Biochemist: The target is a MucR family transcriptional regulator from Rhodobacterales, possibly just one domain: MSGTGAGDGSGRGLRPRPAVPVETSVTPDYIICLETGRKLVLLRRHLRERLNLTPEEYRRKWGLPPEYPMAAPNYARKRAQIYP

The starting binder is an antibody Fv: VH: QVQLVQSGGGVVQPGRSLKLSCLASGYTISTSIMNWVKQRPGRGLEWIGRINLNAGIFHYNQDFKDRFTISRDKSKNTLYLQMNSLRPEDTAVYYCARSYRYTPADWGQGTLVTVSS VL: DIQMTQSPSTLSASVGDRVTITCKASENIRSHLSWYQQKPGKAPKLLIYGASNLYTGVPSRFSGSGSGTDFTLTISSLQPDDFATYYCGQHYKWPLTFGQGTKVEVK

Where is the site?

Structural biologist: It centres on two stretches of target helix and loop, V22 to P28 and W62 to Y68. All structures and affinity changes here are predictions, not measurements. Binder residues carry H: or L: for heavy or light chain, numbered sequentially along each, and unprefixed residues are the target's. Each mutant is built on and compared with the working design, the best so far.

Biochemist: What does H:S99K+H:Y102M do?

Structural biologist: Both positions are in CDR-H3, but the starting Fv has no reliable pose, so their contacts are unknown. Predicted affinity is essentially unchanged. The mutant cannot be placed reliably either, and we keep the start.

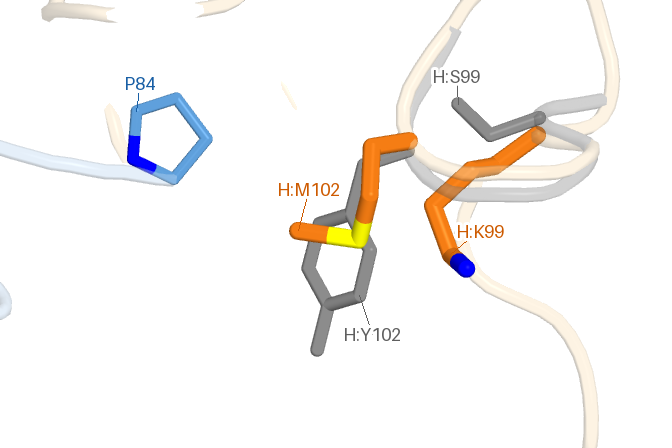
H:S99K+H:Y102M near target P84, with the old binder overlaid on the new pose; old side chains are gray, new ones orange and target residues blue. Dashes in these pictures mark polar contacts in a single prediction; the discussion ignores those that don't recur across predictions.

Biochemist: And H:R101N, in the same loop?

Structural biologist: This arginine has no assignable partner yet. Predicted affinity decreases. Asparagine gives up length and charge, but the pose is too uncertain to say which matters.

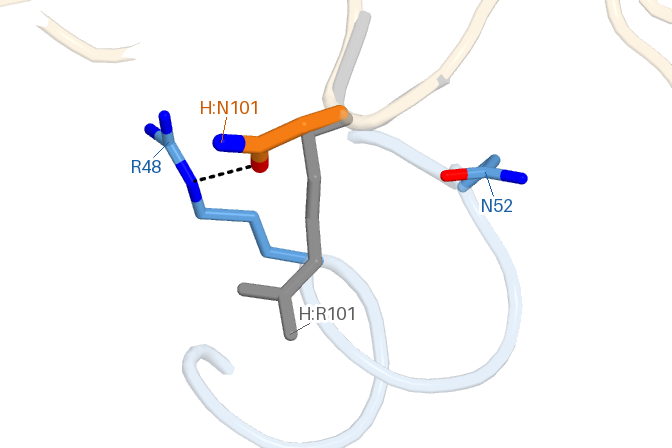
H:R101N with target R48 and N52, the old binder overlaid on the new pose.

Biochemist: What about a hydrophobic residue there, H:R101I?

Structural biologist: It replaces the same unplaced arginine, and predicted affinity again decreases. There is still no dependable pose, though both results suggest that arginine offers something shorter, neutral residues lack.

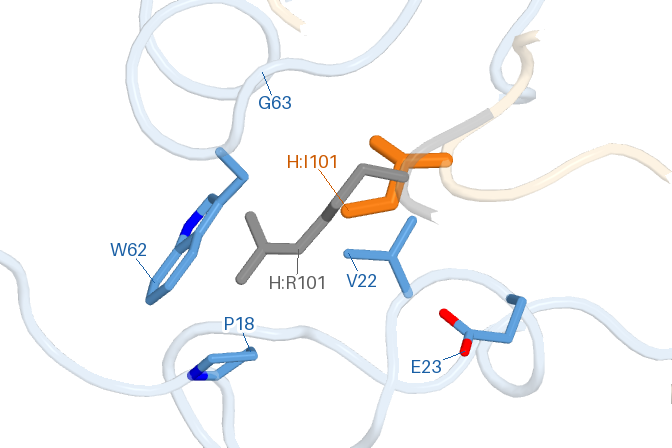
H:R101I with target P18, V22, E23, W62 and G63.

Biochemist: Next door, H:Y100N?

Structural biologist: The tyrosine's contacts are also unknown. Replacing it decreases predicted affinity. The ring may be useful, but no trustworthy pose shows how.

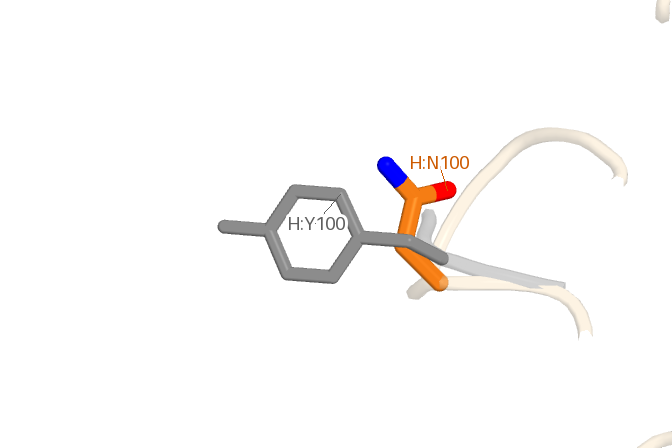
H:Y100N, the old binder overlaid on the new pose, with no target residue close enough to draw.

Biochemist: How does L:Y92W fare?

Structural biologist: It enlarges a CDR-L3 aromatic whose partners are undefined. The result is a decrease in predicted affinity, which the unsettled pose leaves unexplained.

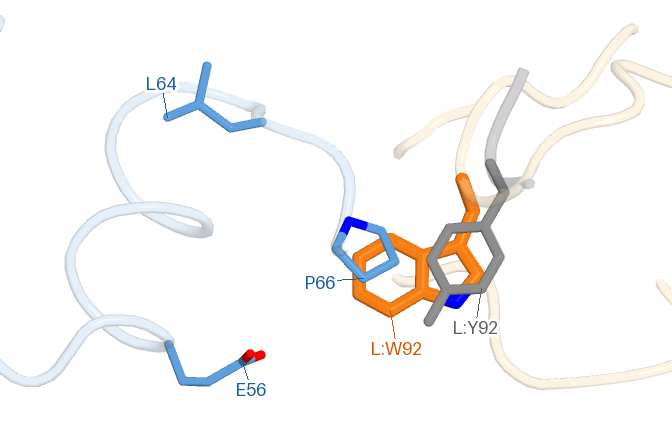
L:Y92W with target E56, L64 and P66.

Biochemist: And H:A55I, in CDR-H2?

Structural biologist: The alanine cannot yet be placed against the target. With isoleucine, predicted affinity decreases. Branched bulk may fit poorly, but without a firm pose that is a guess. The start remains the working design.

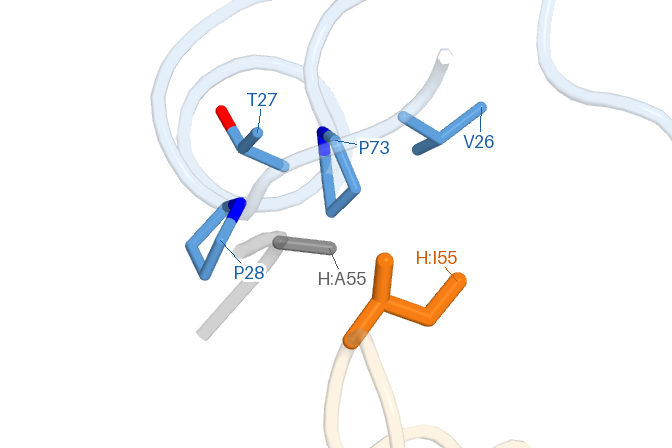
H:A55I with target V26, T27, P28 and P73.

Biochemist: What happens with H:T31R?

Structural biologist: This CDR-H1 threonine has no established contacts. Predicted affinity increases, and a credible pose emerges with H:R31 against target T24. Its longer side chain probably reaches surface that threonine cannot. This becomes the working design.

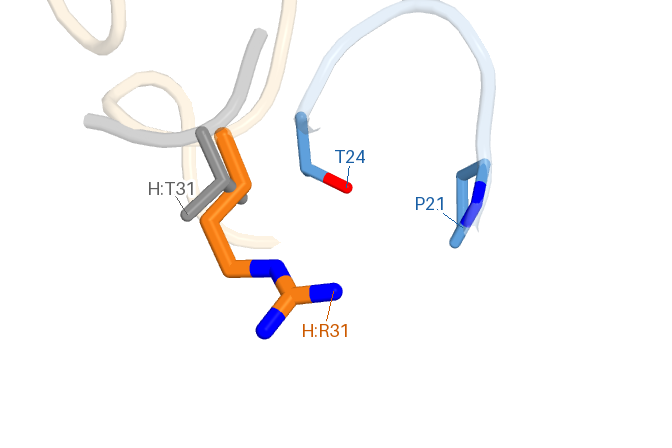
H:T31R with target P21 and T24.

Biochemist: What about L:H32F+L:W94P?

Structural biologist: L:H32, in CDR-L1, rests on target G63 and L64, while L:W94, in CDR-L3, lies against E67. The pair brings a large increase in predicted affinity. L:F32 keeps the histidine's contacts and adds P65, and L:P94 still meets E67. Elsewhere, H:Y102 gains contact with E67 and H:I33 loses its packing on E23. Phenylalanine plausibly suits this nonpolar patch, and proline may stiffen its loop or make room, but neither can be credited alone. Both join the working design.

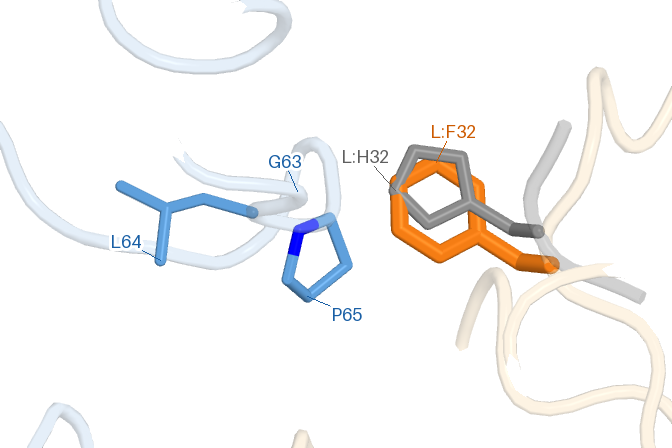
L:H32F with target G63, L64 and P65.

Biochemist: Back in CDR-H2, H:N54L?

Structural biologist: The asparagine hydrogen-bonds to the target backbone at T24 and V26, and also leans on T24. Predicted affinity decreases sharply. Leucine touches T24 and T27, but its side chain cannot make those bonds, and the backbone hydrogen bond between H:A55 and V26 disappears too. The amide likely pins this loop to the target, so it stays.

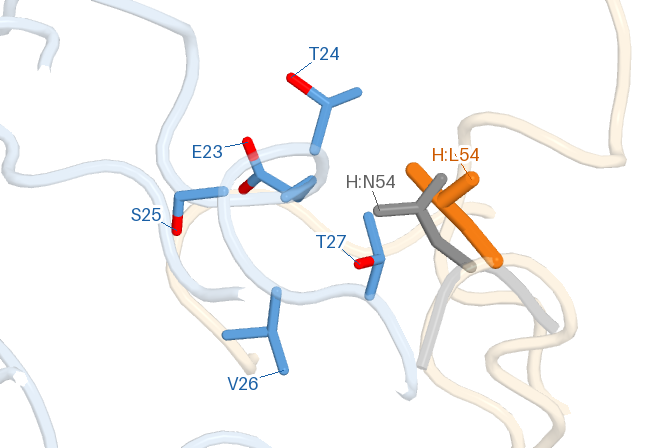
H:N54L with target E23, T24, S25, V26 and T27.

Biochemist: And H:I33M?

Structural biologist: This CDR-H1 isoleucine only grazes target E23. Predicted affinity holds about steady. Methionine grazes it too, so its flexibility apparently adds nothing, and we keep isoleucine.

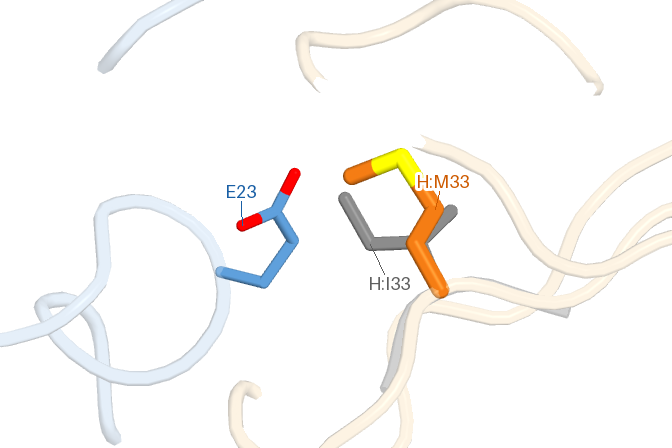
H:I33M with target E23.

Biochemist: What comes of H:R31I+L:Y92R?

Structural biologist: H:R31 sits against target T24, and L:Y92 against P66. There is a large decrease in predicted affinity, and the pose is no longer reliable. Losing both the arginine's reach and a ring against proline could explain it, though the effects cannot be separated. Neither substitution is kept.

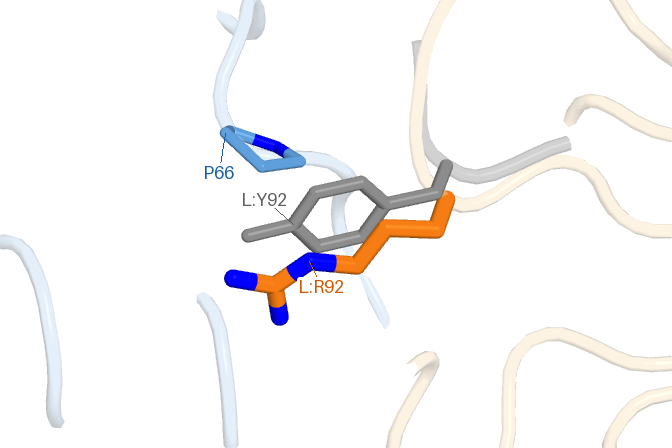
L:Y92R with target P66.

Biochemist: How about H:L53S?

Structural biologist: This CDR-H2 leucine makes no consistent contact with the target. Predicted affinity stays much the same. Serine finds no steady partner either, although H:I33 settles back against E23. The position seems peripheral, and the working design keeps leucine.

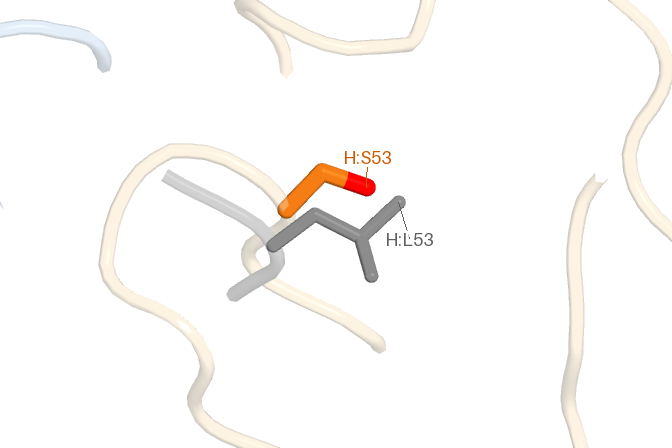
H:L53S, with no target residue close enough to draw.

Biochemist: And H:Y100R+L:F32N?

Structural biologist: H:Y100 just brushes target E23, while L:F32 covers G63, L64 and P65. Predicted affinity decreases steeply, and the complex loses its defined pose. A small polar residue probably serves the nonpolar patch poorly, but losing the tyrosine may contribute too. Both rings stay.

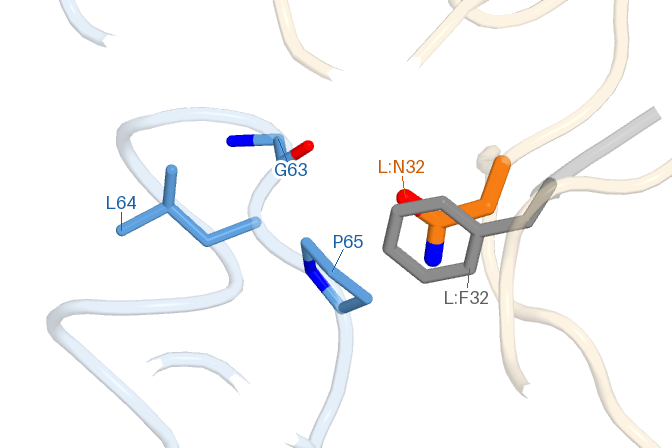
L:F32N with target G63, L64 and P65.

Biochemist: What does H:Y100A do by itself?

Structural biologist: It removes the ring that brushes target E23. Predicted affinity decreases. Alanine still makes that faint contact, but neighbouring H:R101 comes away from V22. The tyrosine may therefore support the shape of CDR-H3, which would also fit the asparagine and arginine results. We retain it.

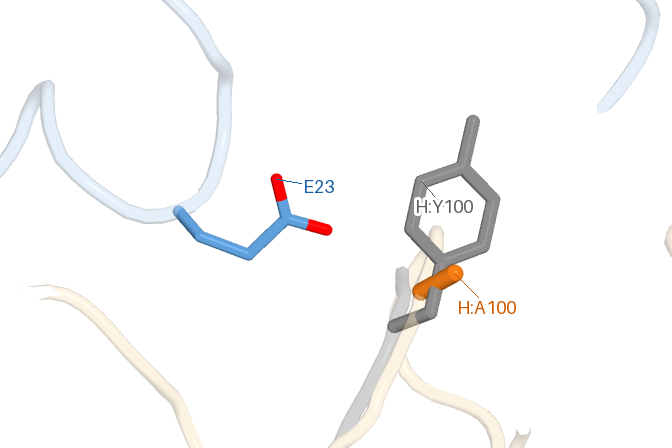
H:Y100A with target E23.

Biochemist: And L:R30E, in CDR-L1?

Structural biologist: The arginine lies close to target R60, another positive charge. Reversing its charge increases predicted affinity. The pose shifts, and L:E30 lightly touches P66. No salt bridge to R60 appears, so relief of repulsion is the likelier reason. This becomes the working design.

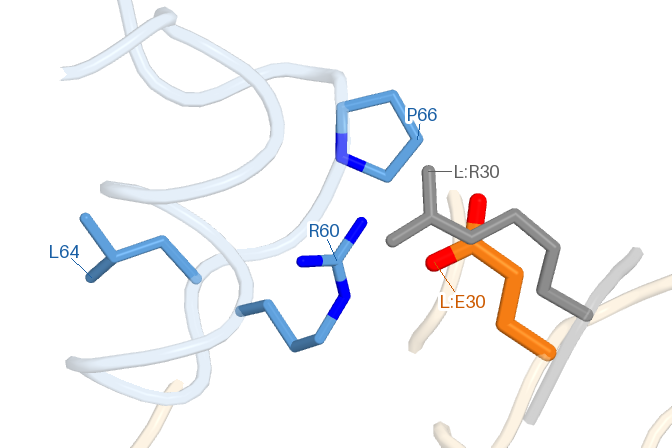
L:R30E with target R60, L64 and P66.

Biochemist: Which design comes out best overall?

Structural biologist: The one carrying H:T31R+L:R30E+L:H32F+L:W94P: VH: QVQLVQSGGGVVQPGRSLKLSCLASGYTISRSIMNWVKQRPGRGLEWIGRINLNAGIFHYNQDFKDRFTISRDKSKNTLYLQMNSLRPEDTAVYYCARSYRYTPADWGQGTLVTVSS VL: DIQMTQSPSTLSASVGDRVTITCKASENIESFLSWYQQKPGKAPKLLIYGASNLYTGVPSRFSGSGSGTDFTLTISSLQPDDFATYYCGQHYKPPLTFGQGTKVEVK

Its predicted affinity shows a large increase over the start, and the modelled interface is moderately confident.

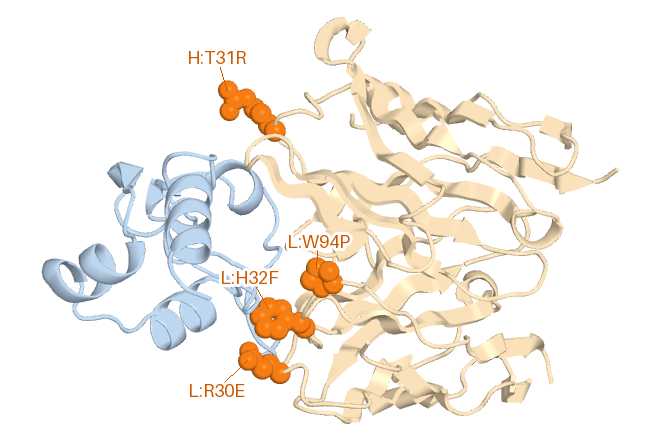
The final complex, with the target pale blue, the binder pale orange and side chains that differ from the start as orange spheres.

Biochemist: So what does this target want from a binder?

Structural biologist: Along the target's V22 to V26 stretch, the predictions favor a long side chain at H:R31 against T24, and an amide at H:N54 bonding to the backbone of T24 and V26. A small H:A55 lies against V26 and bonds to it backbone to backbone, while H:I33 meets E23.

CDR-H3 spans both stretches. H:R101 rests on target V22, bonds to E23 through its own backbone and hydrogen-bonds to the backbone of W62. H:Y102 contacts V22, P65, E67 and Y68, and an aromatic H:Y100 seems to support the loop.

Along the second stretch, the favored design has rings, with L:F32 over target G63 to P65, L:Y92 on P66 and L:P94 by E67. That glutamate also forms a salt bridge with H:R50, a position never varied. Near target R60, the acidic L:E30 is preferred.

The predictions argue against a positive charge at L:30, leucine at H:54, branched bulk at H:55, tryptophan at L:92, shorter neutral residues at H:101 and removing the ring at H:100.